# Minibinder variants against a Flavobacterium DinB superfamily protein

The target is a DinB superfamily protein from Flavobacterium.

Target sequence: MTFQAPATTDQLLHEAESIQLYGKLLEQINKDFNLANEPVDFHPSTSPEELKIQLHEKIYRLLQHRYAELLNLLYIIDVPEDNLKQLDGADTAVLAEQIAYLVLRREWMKVWFRAHY

Starting binder sequence: SPQRKRYALRLIEVFAGRAAEKLQKVRERIAAGEYEAAAADLERARTAIRRVQMIYEANKELFTEEERRRIRGTLRRLTRAYDELEAQL

Every structure and binding outcome described here comes from computational prediction rather than measurement.

1. What happens when R6Y puts a tyrosine on the binder's first helix? Predicted binding is weaker than for the starting design, which remains the current lead. R6 rests against the target's E81 and forms a salt bridge with it. Tyrosine has no positive charge to offer that carboxylate, which may explain the loss, though the candidate cannot be placed reliably enough to show its contacts.

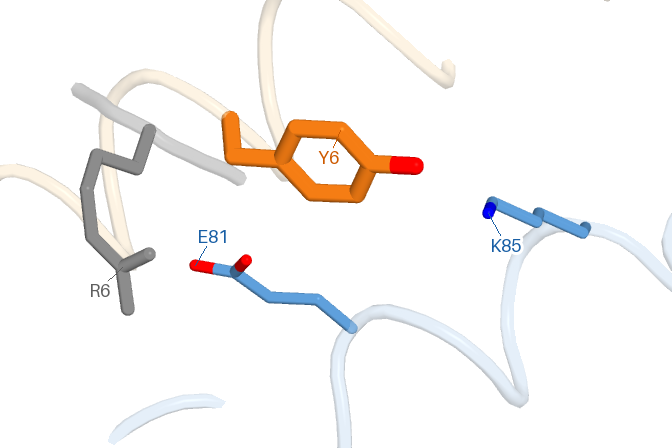
R6Y is shown with the old side chain in gray, the new one in orange and target residues E81 and K85 in blue. Only one of the repeated predictions is pictured each time, with dashes for its possible hydrogen bonds; the discussion ignores those that don't recur across predictions.

2. Can one hydrophobic residue stand in for another, as in M54I on the second helix? Computed binding goes down, and the binder keeps M54. The methionine lies against the target's Y67, while the isoleucine's position is uncertain. A flexible, unbranched chain may follow the aromatic ring better than one that branches close to the backbone.

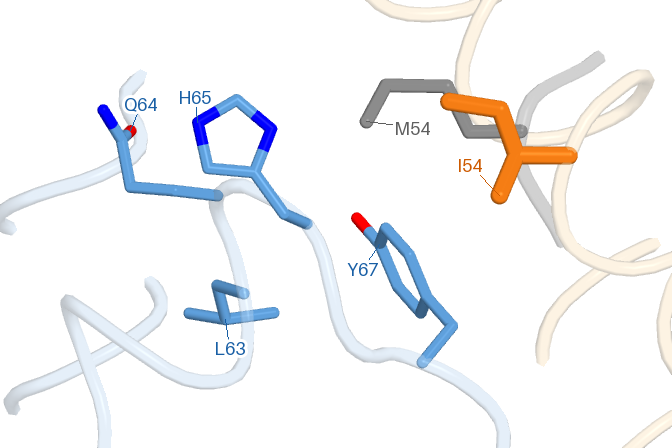
M54I appears with target residues L63, Q64, H65 and Y67.

3. What does a large aromatic ring do on the second helix, in R44W? Predicted binding stays about the same, so the mutation is not carried forward. R44 only grazes the target's A90, whereas tryptophan lies against both D88 and A90 in that loop. The binder's T47 and R51 also gain contacts with A90. Added contact, then, need not mean a better design.

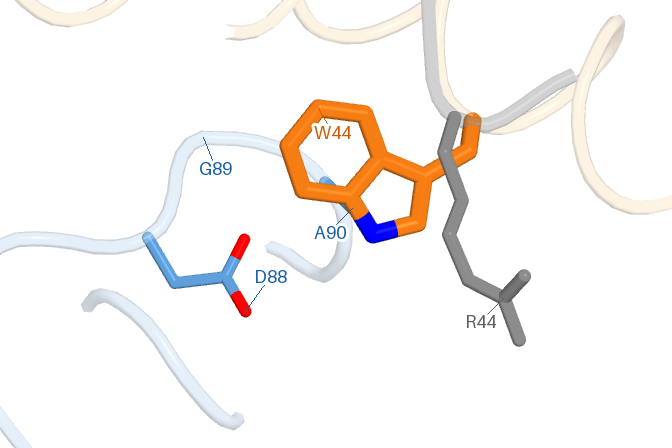
R44W is drawn beside target residues D88, G89 and A90.

4. How does the first helix respond to A8T? This candidate has weaker predicted binding and is set aside. A8 just brushes the target's L71, and no dependable arrangement emerges with threonine. Its extra bulk and hydroxyl group may be awkward beside a leucine.

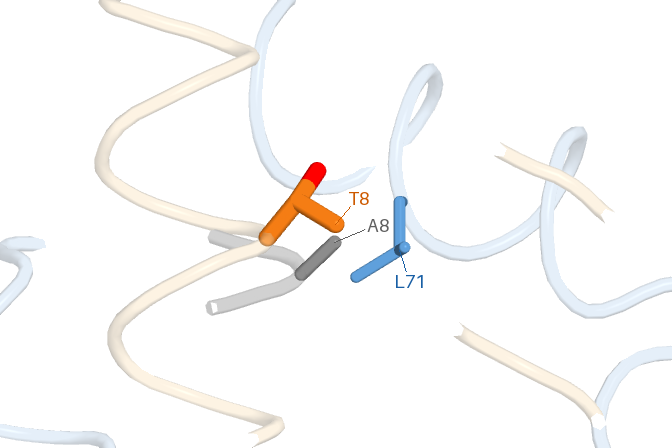
A8T is shown next to the target's L71.

5. What if L11E brings a negative charge to the first helix? Computed binding drops sharply, and the current lead stands. L11 nestles against the target's L71 and L84. The candidate has no trustworthy bound structure, but the likely cost is twofold: hydrophobic packing is lost, and a carboxylate would have to shed water beside side chains that cannot compensate it.

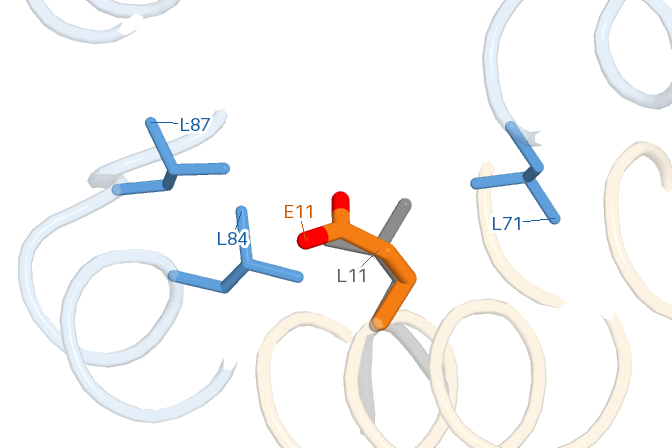
L11E is overlaid on the earlier design's pose, with target residues L71, L84 and L87.

6. Does the choice of polar side chain matter in Y7N, also on the first helix? It does: predicted binding is far weaker, and Y7 is retained. The tyrosine contacts the target's L74, Y75, V79, E81 and L84 and hydrogen-bonds to the backbone of V79. Asparagine, whose placement is unresolved, can form hydrogen bonds too, but is probably too small to fill this space.

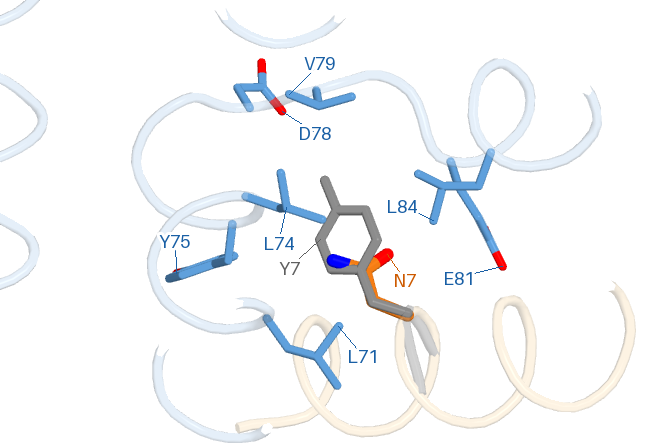
Y7N is laid onto the earlier design's pose among target residues including L74, Y75, V79, E81 and L84.

7. And what of a longer side chain at the same position, Y7R? Computed binding again falls steeply, leaving the current lead in place. Arginine has reach and could in principle pair with the target's E81, yet no convincing complex results. Taken with the asparagine candidate, this suggests that the patch around the target's L74, V79 and L84 favors an aromatic ring with a well-placed hydroxyl.

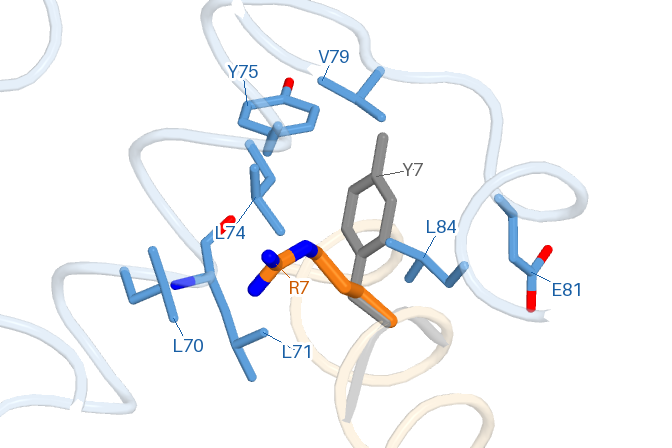
Y7R is superimposed on the earlier design's pose, with target residues including L74, Y75, V79 and E81.

8. Where does R10H, one turn along the first helix, take the design? Predicted binding weakens, so the mutation is dropped. R10 touches the target's E81, L84 and K85 and forms salt bridges with E81 and D82. Histidine is shorter and mostly neutral, but its contacts cannot be assigned with confidence, and this candidate alone does not show that lost charge is the cause.

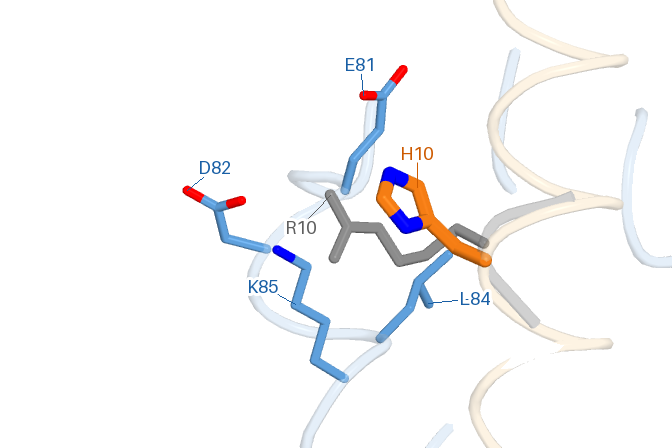
R10H appears alongside target residues E81, D82, L84 and K85.

9. How does a larger ring fare there, in R10W? Computed binding is essentially unchanged, and the current lead keeps arginine. The salt bridges disappear, while tryptophan meets the target's L84, K85 and I99 and hydrogen-bonds to the L84 backbone. The binder shifts: its Q3 and Y7 gain hydrogen bonds, L11 trades the target's L84 for Y67, and F15 leaves the target's G89 and L95. Gains and losses may cancel, and the charge appears dispensable.

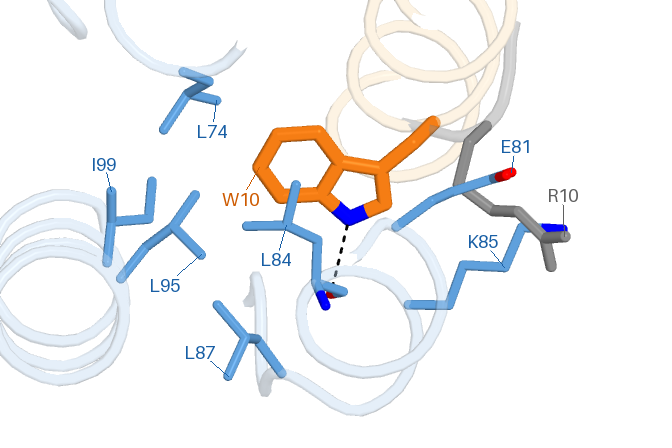
R10W is shown with target residues including E81, L84, K85 and I99.

10. What follows when R18L makes a later position on the first helix hydrophobic? Computed binding declines, and the candidate is not kept. R18 lies against the target's D88 and hydrogen-bonds to the backbone of K85 and L87. How the leucine variant would sit is unclear, but its side chain cannot make such bonds, a plausible reason for the decline.

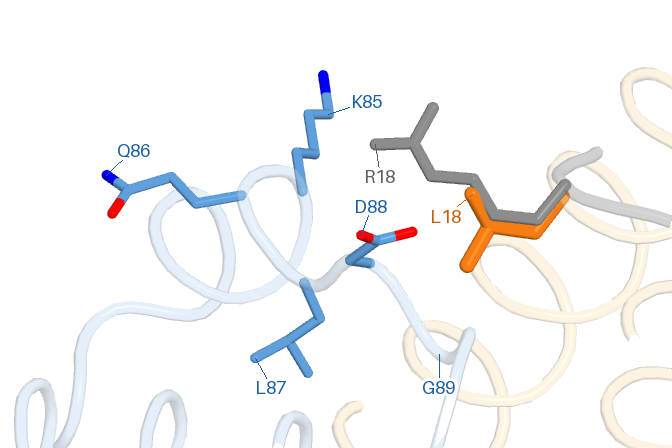
R18L is drawn with the target stretch from K85 to G89.

11. What is the effect of R51W on the second helix? The prediction is for weaker binding, so the current lead holds. R51 contacts the target's G89 and L95 and hydrogen-bonds to T92 and the G89 backbone. Tryptophan yields no reliable placement; its rigid double ring may be too bulky here, or unable to meet those polar partners.

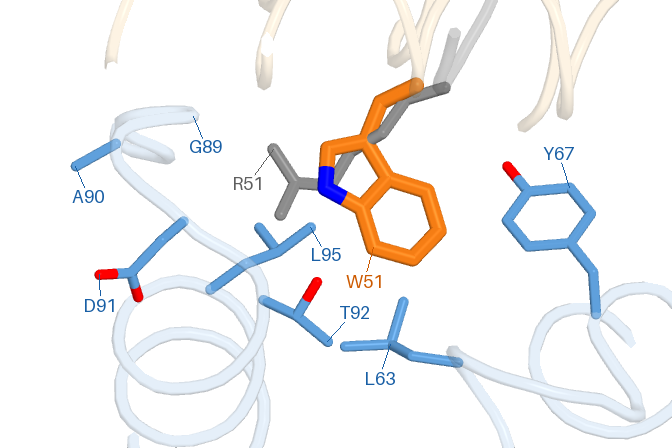
R51W is pictured among target residues including Y67, G89, T92 and L95.

12. What comes of trimming a second-helix side chain with N59A? Predicted binding is much stronger, and this candidate becomes the current lead. N59 only skims the target's Y67, A68 and L71, and alanine just skims L71. Elsewhere, the binder's A8 settles against L71, while its R51 gains a hydrogen bond to the target's Y67 and stops packing against G89. These modest changes hardly explain so large a gain; perhaps a polar amide was costly beside a mostly hydrophobic surface.

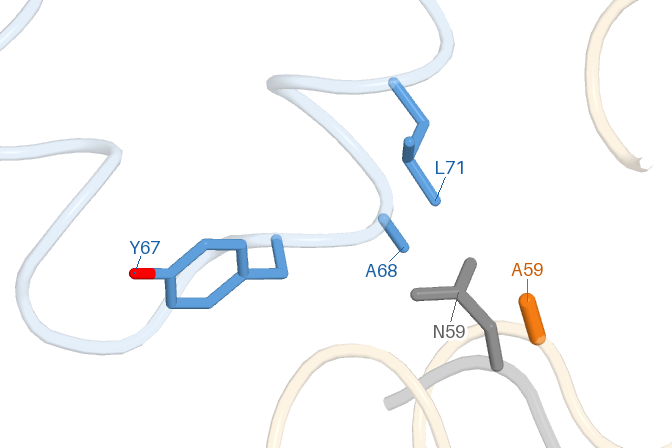
N59A is shown with target residues Y67, A68 and L71.

13. With A59 in place, how does R18Q on the first helix compare? Computed binding goes up, and the mutation joins the current lead. Arginine's hydrogen bonds to the target backbone at K85 and L87 give way to glutamine's at L87 and G89. The binder's V14, T47 and R51 also gain packing against the target's K85, A90 and G89, respectively. Considering the earlier leucine result, this position seems to need hydrogen bonding more than charge.

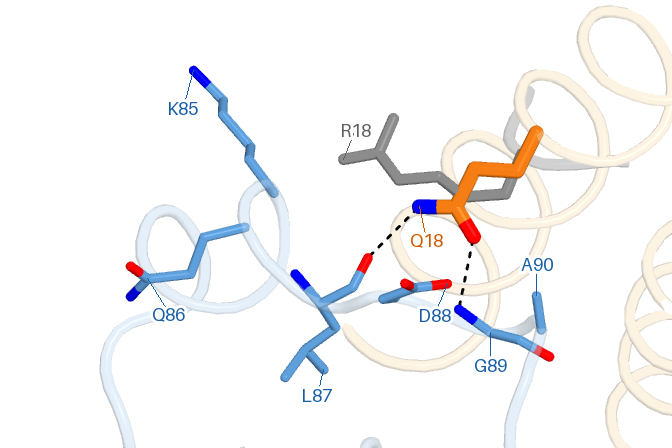
R18Q appears beside the target stretch from K85 to A90.

14. What does a compact ring do on the second helix, in R51H? Computed binding rises greatly, making this candidate the current lead. Histidine preserves arginine's hydrogen bonds to the target's Y67 and T92 and its packing against Y67 and L95, gives up G89, and adds packing against L63 and T92. The binder's A48 now makes a backbone-to-backbone hydrogen bond with G89, although its A8 loses contact with the target's L71. Histidine may let the helix and the target loop fit closely, as the bulkier tryptophan perhaps could not in the starting design.

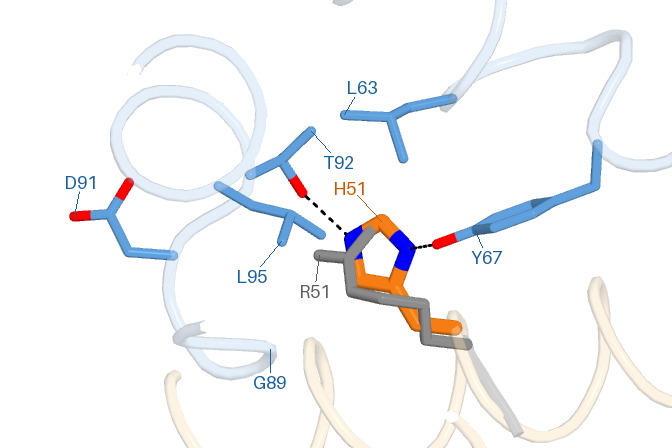
R51H is drawn with target residues L63, Y67, G89, D91, T92 and L95.

15. Does exchanging a hydroxyl for a methyl group matter in T47V, on the second helix? Predicted binding holds level, and T47 stays. Threonine and valine are similar in shape and both rest on the target's A90, so the hydroxyl seems to contribute little.

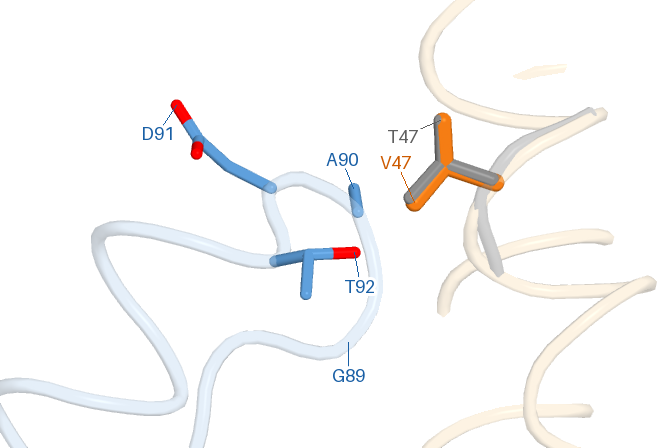
T47V is shown near target residues G89, A90, D91 and T92.

16. What about Q3F, near the start of the first helix? Computed binding hardly moves, and the mutation is not adopted. Phenylalanine leans on the target's Y75, as glutamine does. Meanwhile the binder's S1 and R4 lose their packing against Y75, and its R6 no longer packs against the target's E81, which may offset any benefit from pairing aromatic rings.

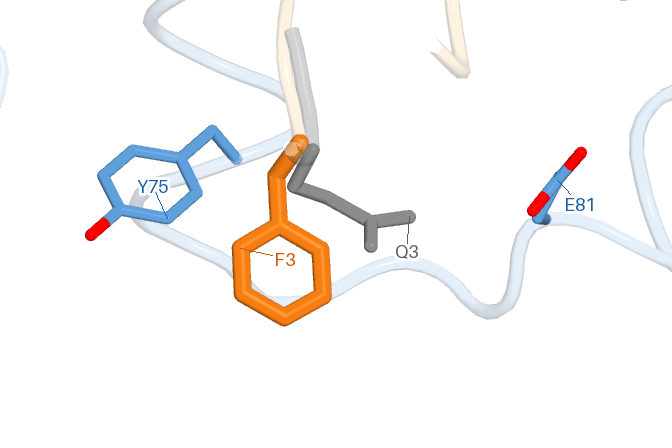
Q3F appears with target residues Y75 and E81.

17. How does a branched hydrophobic residue serve on the first helix, in R10I? There is no clear change in predicted binding, so the current lead remains. R10 forms salt bridges with the target's E81 and D82, but also lies against its positively charged K85. Isoleucine keeps only packing against E81. Removing attraction and repulsion together may balance out, though the contacts do not explain why histidine fared worse in the starting design.

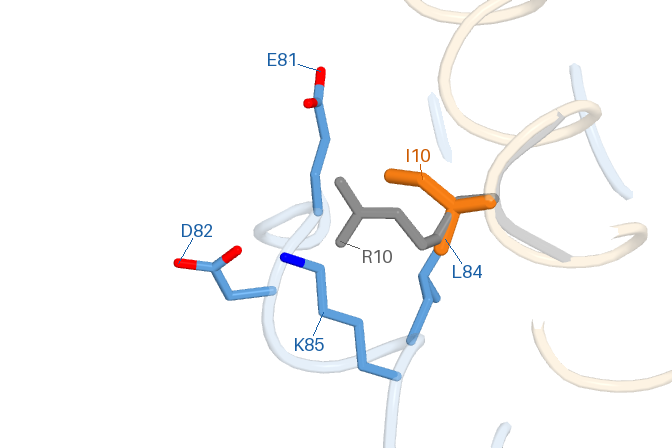
R10I is pictured with target residues E81, D82, L84 and K85.

The best design overall carries R18Q/R51H/N59A, and its predicted binding is far stronger than that of the start, with a confidently modelled interface.

Final binder sequence: SPQRKRYALRLIEVFAGQAAEKLQKVRERIAAGEYEAAAADLERARTAIRHVQMIYEAAKELFTEEERRRIRGTLRRLTRAYDELEAQL

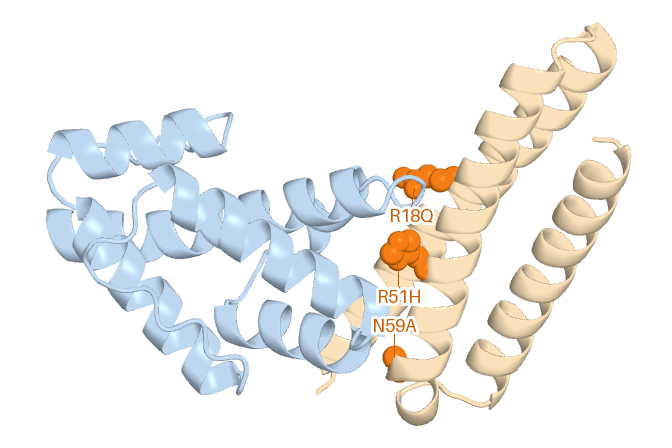
The whole final complex shows the target in pale blue and the binder in pale orange, with the R18Q/R51H/N59A side chains as orange spheres.

So what does this target want from a binder? On the binder's first helix, the predictions favor tyrosine at position 7, combining broad packing with hydrogen bonds to the target backbone, and leucine at 11 against the target's L84. At 18 they favor a neutral amide that bonds to the target loop at L87 and G89. On the second helix, they favor a compact, hydrogen-bonding histidine at 51 between the target's Y67 and T92, a flexible methionine at 54 and a small alanine at 59.

Binder positions 3, 44 and 47 tolerate the replacements tried, and 10 accepts tryptophan or isoleucine, though histidine is disfavored. The predictions also favor keeping arginine at 6 and alanine at 8, and avoiding leucine at 18, tryptophan at 51 and isoleucine at 54. They weigh most heavily against trading the binder's Y7 ring for asparagine or arginine, or putting a negative charge in place of its L11.